Interviewer: How does a small helical protein grip a surface where greasy side chains lie beside charged ones? That is the problem posed by this site on a DUF2493 domain-containing protein from Actinomadura.

The target sequence is: MKLLVTGSRKWLDSGLVVDALCLFLYSQLNSPGDFVIVHGHCPTGADHIADLWGESHADKVKRYPAQWNLYGSAAGPMRNREMINENPNIDYVLAFPLEDSKGTRDCMAYAKEKGLTVIDLGERERF

The starting minibinder is: MSEKEAEKKSFKRLKRIMKEFLEGMKHKLSDDDEDLLEEILEADDDNTDELIEVFKRIMKRIKKQ

This is the structural model for those sequences.
Amino acid sequence: MKLLVTGSRKWLDSGLVVDALCLFLYSQLNSPGDFVIVHGHCPTGADHIADLWGESHADKVKRYPAQWNLYGSAAGPMRNREMINENPNIDYVLAFPLEDSKGTRDCMAYAKEKGLTVIDLGERERF
Amino acid sequence: MSEKEAEKKSFKRLKRIMKEFLEGMKHKLSDDDEDLLEEILEADDDNTDELIEVFKRIMKRIKKQ
Repeated sequence: MKLLVTGSRKWLDSGLVVDALCLFLYSQLNSPGDFVIVHGHCPTGADHIADLWGESHADKVKRYPAQWNLYGSAAGPMRNREMINENPNIDYVLAFPLEDSKGTRDCMAYAKEKGLTVIDLGERERF
Repeated sequence: MSEKEAEKKSFKRLKRIMKEFLEGMKHKLSDDDEDLLEEILEADDDNTDELIEVFKRIMKRIKKQ
């Protein structure tokens, strides 16, 4: 199983990220194949939480840092496309957007355009 | 927050995650799979093994489509 994690650099609820990854991992017990995580390697937020979890629990962690020095403001969107295009066998996208998460929503939109299933775990307004 | 309250919060997160998964997958679910959403919502107490077994069954059906 291959999961793409995308989310806000300001995402604080590590419990939700960990619980989601654990649910998918446990669903694959006694199944053949590796458990692989793909993320954008942001130093904070959902990517960082998934990276730390993946080092202990995933068979492989694939990291796609944005190349800000080379591409400036285009680096984030370019990394999102590279990440998805290099991984055509992504089973599910786990998304952790906050209200104003432009980079996360760009990744979600491109994933949907490529026919990937996006699971939106962003914080809901209300209760 | 007590340990009991933290465990209840984690169980609620798992139910929410499974509900959002079914929402993302709803165009690929059959009529038989709609009863699984009710099973998730009606899961009694903190039975995570039951939730995981339900989730495995859903994923197996989706893979066969």

Designer: It has to cover the nonpolar patch while giving the charges partners or access to water. Here the target offers L16, A20, L23, F24 and Y26 on a helix, Y92 and I119 on strands, and L121 in a loop, with D13, D19 and R124 nearby. The binder meets them mainly with helices 1 and 3. Every structure and binding outcome we discuss comes from prediction, with nothing measured.

Interviewer: Each step mutates the incumbent, the best binder so far. What happens with G to R at position 24?

Designer: Predicted affinity falls sharply. The binder's G24, on helix 1, only grazes target T117 and V118, and with arginine no reliable bound arrangement emerges. A long, charged side chain probably cannot fit where the helix runs so close to the target.

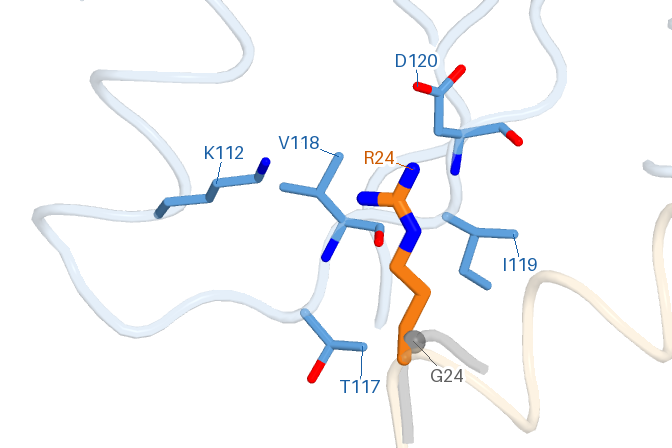
G to R at position 24, with the variant laid onto the earlier pose near target T117, V118 and I119; the old side chain is gray, the new one orange and target residues blue. Each close-up shows one of several predicted models, with close polar atoms joined by dashes; the text follows the consensus of the predictions, so the two can differ.

Interviewer: And R to M at position 13?

Designer: It underperforms badly in silico. The binder's R13, on helix 1, forms salt bridges with target D13 and D19 and lies against G15 and L16. Methionine keeps a long, flexible chain but has no charge, and the complex becomes uncertain. I infer that pairing with those aspartates helps anchor the helix.

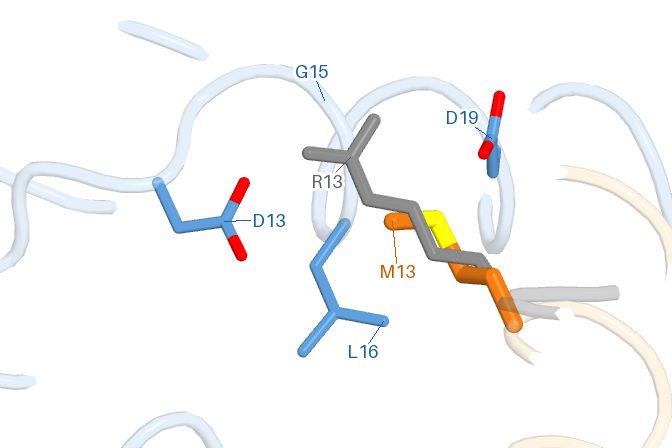
R to M at position 13, beside target D13, G15, L16 and D19.

Interviewer: What about G to A at position 24?

Designer: That comes out ahead in the prediction and becomes the incumbent. Where glycine skims target T117 and V118, alanine rests its methyl group on I119. It plausibly fills a small gap, and alanine also supports a helix better than glycine does.

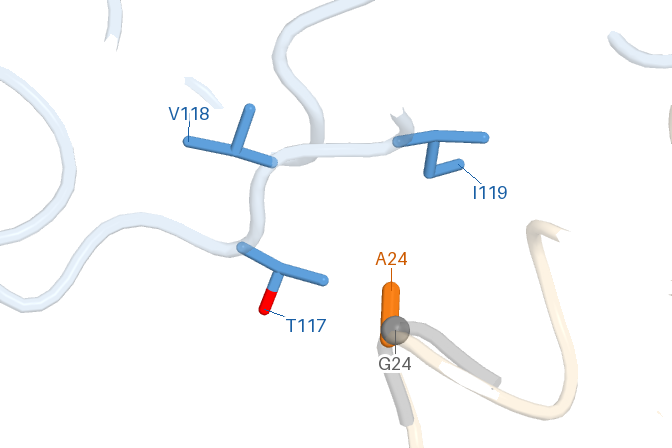
G to A at position 24, with target T117, V118 and I119.

Interviewer: With A24 in the binder, how does I to L at position 62 fare?

Designer: Predicted affinity is about the same, so the incumbent stays. Either side chain on helix 3 only brushes target Y92, and rearranging a branch at the fringe seems to matter little.

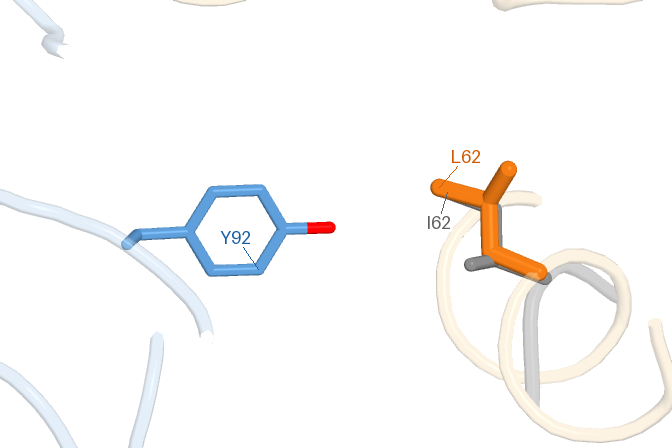
I to L at position 62, near target Y92.

Interviewer: K to R at position 19?

Designer: The calculation has no real preference, and lysine stays. Neither residue at this helix 1 position keeps a lasting contact with the target, and the positive charge is conserved.

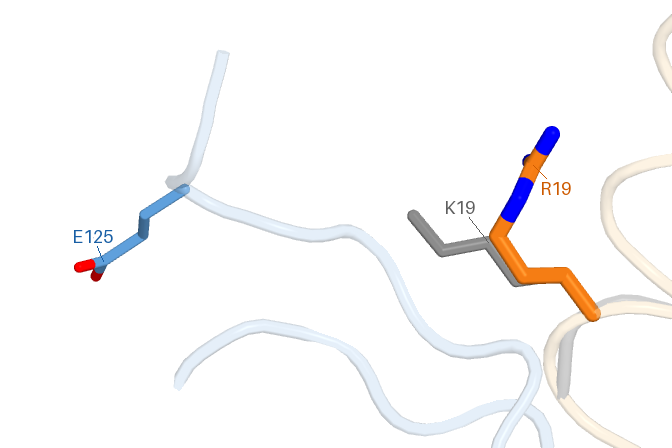
K to R at position 19, with target E125.

Interviewer: What does I to V at position 17 do?

Designer: It draws level in silico and is not kept. The binder's I17, on helix 1, nestles among target L16, D19, A20, L23 and L121. The shorter valine retains A20, L23 and L121, while binder S10 gains a hydrogen bond to target D19 and binder L14 settles against that same aspartate. Those gains may offset the lost reach.

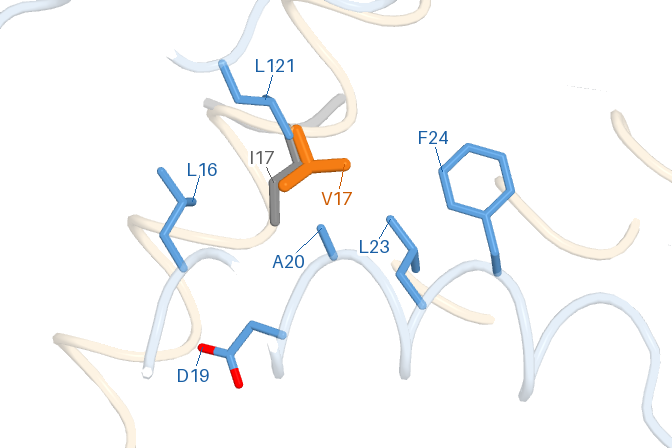
E­ither side chain in I to V at position 17, among target L16, D19, A20, L23 and L121.

Interviewer: How about E to Y at position 20?

Designer: Predicted affinity hardly moves, so glutamate remains. In the incumbent, this helix 1 residue touches target L121 and forms a salt bridge with R126. Tyrosine lies against L121 and R124 instead, and binder E23 picks up a salt bridge with target R124. Meanwhile binder R16 loses its hydrogen bond to the target's G122 backbone, and binder I17 leaves target L23. It looks like an even trade.

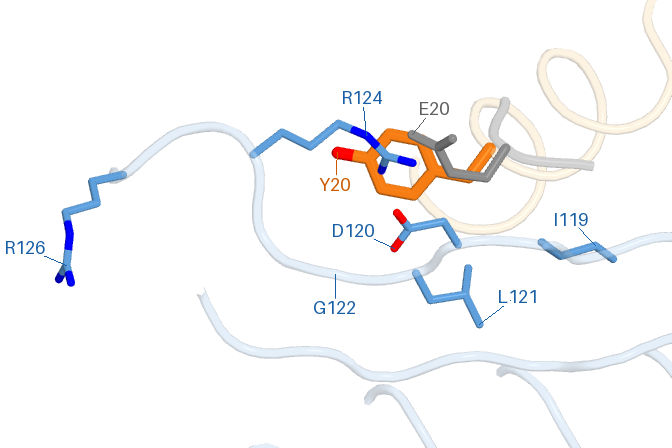
E to Y at position 20, beside target L121, R124 and R126.

Interviewer: And L to Y at position 14?

Designer: It finishes even in the prediction, and leucine stays. The binder's L14, on helix 1, leans on target L23. Tyrosine reaches D19 too, and binder S10 hydrogen bonds to that aspartate. There is apparently room for a ring, but extra contact need not raise predicted affinity.

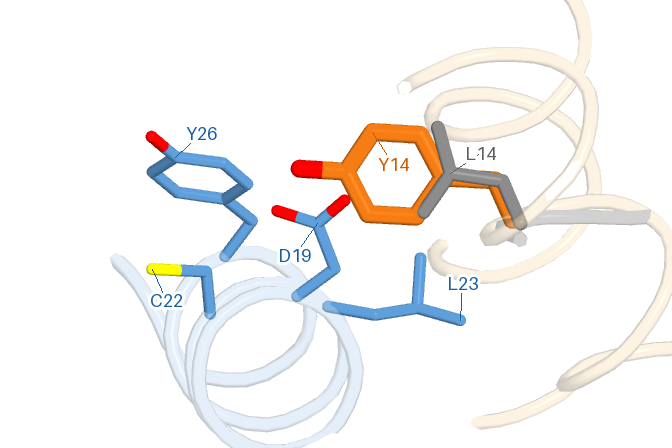
L to Y at position 14, near target D19 and L23.

Interviewer: What follows from A to V at position 24?

Designer: Predicted affinity is essentially unchanged, so alanine holds its place. Valine meets target T117 in place of I119. Binder F21 loses target I119 and binder K28 its hydrogen bond to target T117, while binder S10 and L14 gain target D19 and binder M25 gains target Y92. The helix seems to absorb this much bulk by redistributing its contacts.

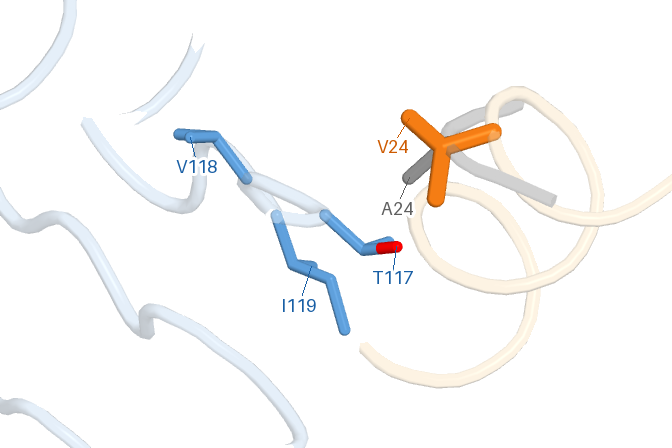
A to V at position 24, with target T117, V118 and I119.

Interviewer: F to K at position 21?

Designer: The calculation strongly disfavors it. The binder's F21, on helix 1, sets its ring against target Y92 and I119, and the lysine variant has no trustworthy docked position. Removing a broad nonpolar surface and putting a charge in its place is the likely cost.

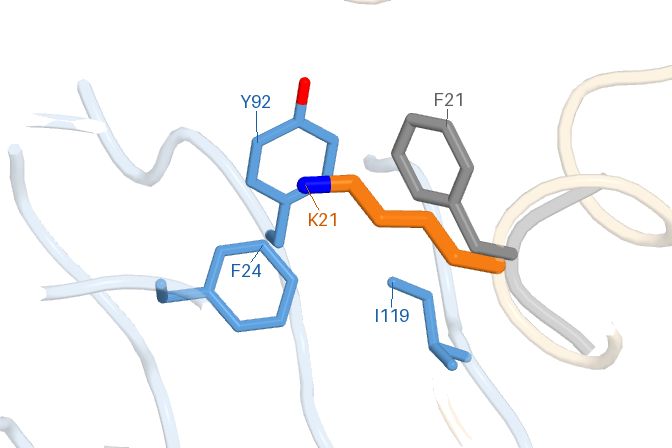
F to K at position 21, among target F24, Y92 and I119.

Interviewer: What if A to L at position 24 comes with M to L at position 25?

Designer: The pair comes out far behind in the prediction. Binder L24 touches target T117 as well as I119, while position 25 goes from faint contact with target Y92 and T117 to Y92 alone. Binder K28 loses its hydrogen bond to target T117, though binder S10 and L14 gain target D19. Those changes hardly explain so large a drop. Crowding at position 24 is possible, but this step cannot separate the mutations.

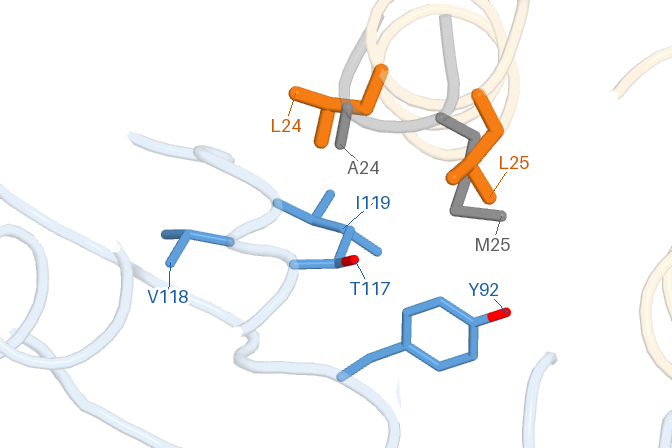
A to L at position 24 and M to L at position 25, near target Y92, T117 and I119.

Interviewer: How does S to A at position 10 compare?

Designer: It performs much like the incumbent in silico and is set aside. Both residues sit on helix 1, just within reach of target D19, so the serine hydroxyl appears dispensable here.

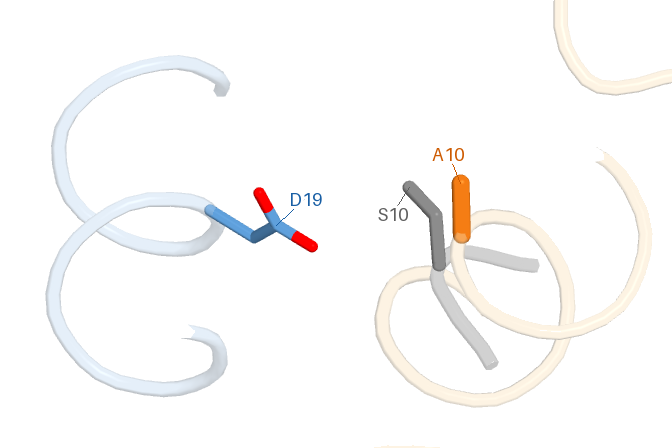
S to A at position 10, near target D19.

Interviewer: And F to L at position 55?

Designer: Predicted affinity is lower. The binder's F55, on helix 3, covers target L23, F24 and S27, whereas leucine misses F24. Binder M18 gains target L23, and binder M59 trades target S27 for M1, but these shifts apparently cannot replace the contact between aromatic rings.

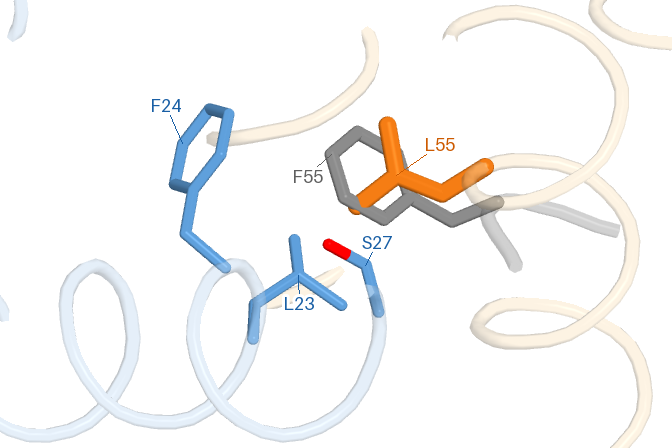
F to L at position 55, against target L23, F24 and S27.

Interviewer: What about K to F at position 63?

Designer: It underperforms in silico. Lysine, near the end of helix 3, passes lightly by target Q28, S31 and P32. Phenylalanine lies against M1, D91 and Y92 instead. The closer contact does not explain the loss, although a nonpolar ring may be a poor neighbor for the target's aspartate.

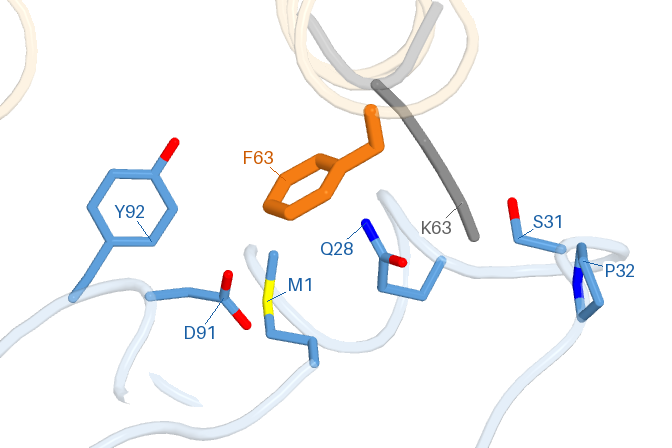
K to F at position 63, with target M1, Q28, S31, P32, D91 and Y92.

Interviewer: Suppose A to L at position 24 is combined with F to L at position 55?

Designer: Predicted affinity falls steeply. The incumbent's A24 meets target I119 and its F55 meets target L23, F24 and S27, but the variant cannot be placed with any assurance. The mutation at 55 costs less alone, so leucine at 24 appears to add harm, perhaps through its bulk.

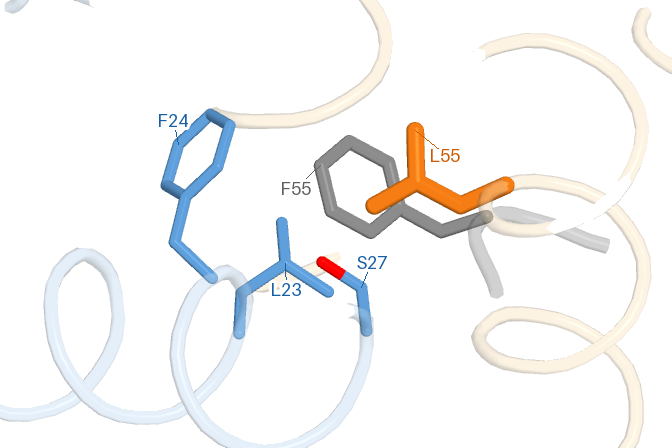
F to L at position 55, with target L23, F24 and S27.

Interviewer: What does I to F at position 52 bring?

Designer: It outperforms the incumbent in silico and replaces it. In that incumbent, the isoleucine on helix 3 scarcely reaches target L23, while phenylalanine sits against both L23 and Y26. Binder E53 also gains target Y26, and binder L14 gains target D19. The larger ring probably covers nonpolar surface that isoleucine leaves open.

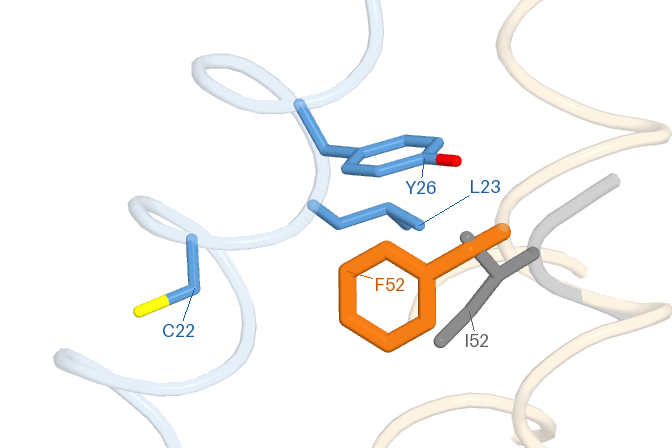
I to F at position 52, beside target C22, L23 and Y26.

Interviewer: From that design, what about A to R at position 24 with F to M at position 52?

Designer: Predicted affinity is far lower, and the binder shifts on the target. Arginine leaves target I119 to lie along L121 and hydrogen bond to the L121 and G122 backbone. Methionine keeps target Y26 but swaps L23 for S27. Binder M18 and F21 gain target L23, while binder R13 slips off target G15 and L16. Arginine may force the move, consistent with its earlier result, but methionine could contribute.

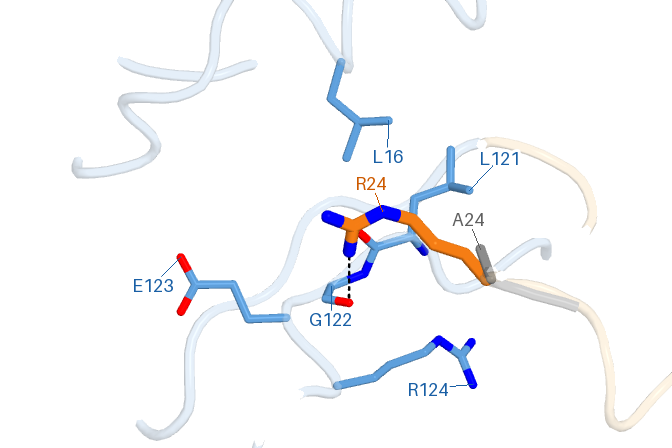
A to R at position 24, with the old binder laid onto the new pose near target L121, G122 and R124.

Interviewer: And S to T at position 10 with M to Q at position 59?

Designer: The calculation favors this pair, and both are carried forward. The incumbent's S10 now hydrogen bonds to target D19, which threonine only skims. On helix 3, binder M59 touches target F24, S27 and Y92. Glutamine gives up F24, keeps the others and adds a hydrogen bond to Y92. An amide could well suit that partly polar spot, but neither mutation appears alone, so the credit stays with the pair.

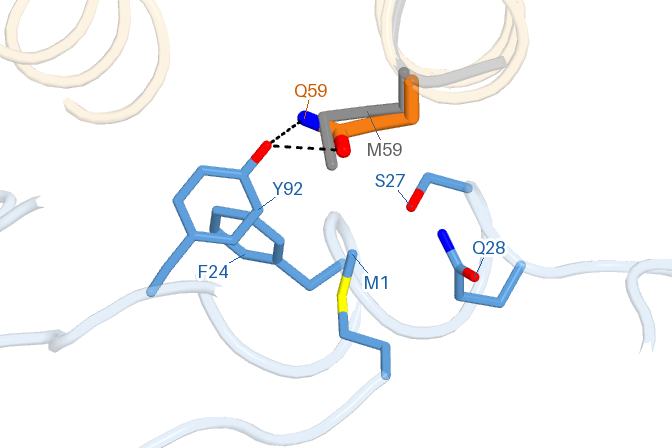
M to Q at position 59, among target F24, S27 and Y92.

Interviewer: Which design is best overall?

Designer: That one, carrying T10, A24, F52 and Q59. Its predicted affinity is far higher than the starting binder's, and its interface is modelled with confidence.

Its sequence is: MSEKEAEKKTFKRLKRIMKEFLEAMKHKLSDDDEDLLEEILEADDDNTDELFEVFKRIQKRIKKQ

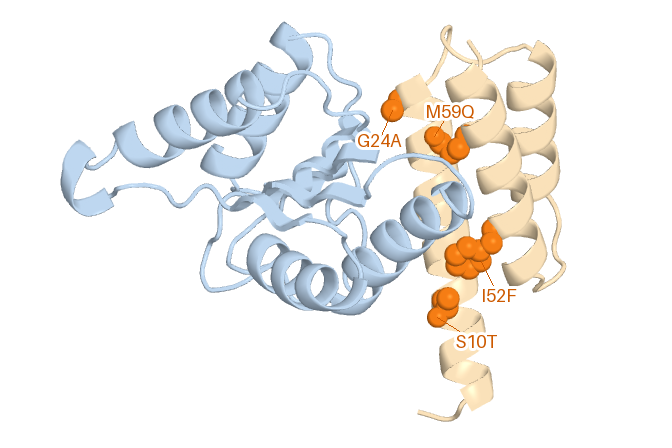
The whole final complex, with the target pale blue, the binder pale orange and side chains that differ from the start as orange spheres.

Interviewer: So what does this target want from a binder?

Designer: On helix 1, the predictions favor arginine at 13 for target D13 and D19, a branched nonpolar residue at 17 for target A20, L23 and L121, and phenylalanine at 21 for target Y92 and I119. Position 24 should be small, with alanine preferred to glycine and valine tolerated. On helix 3, they favor phenylalanine at 52 and 55 to cover target L23, F24 and Y26. Glutamine at 59, hydrogen bonded to target Y92, is supported only in company with threonine at 10.

Positions 10, 14, 19, 20 and 62 accept the single mutations tried without predicted gain. The calculations argue against removing the charge at 13, putting lysine at 21, crowding 24 with arginine or probably leucine, shrinking 55 to leucine, and placing phenylalanine at 63.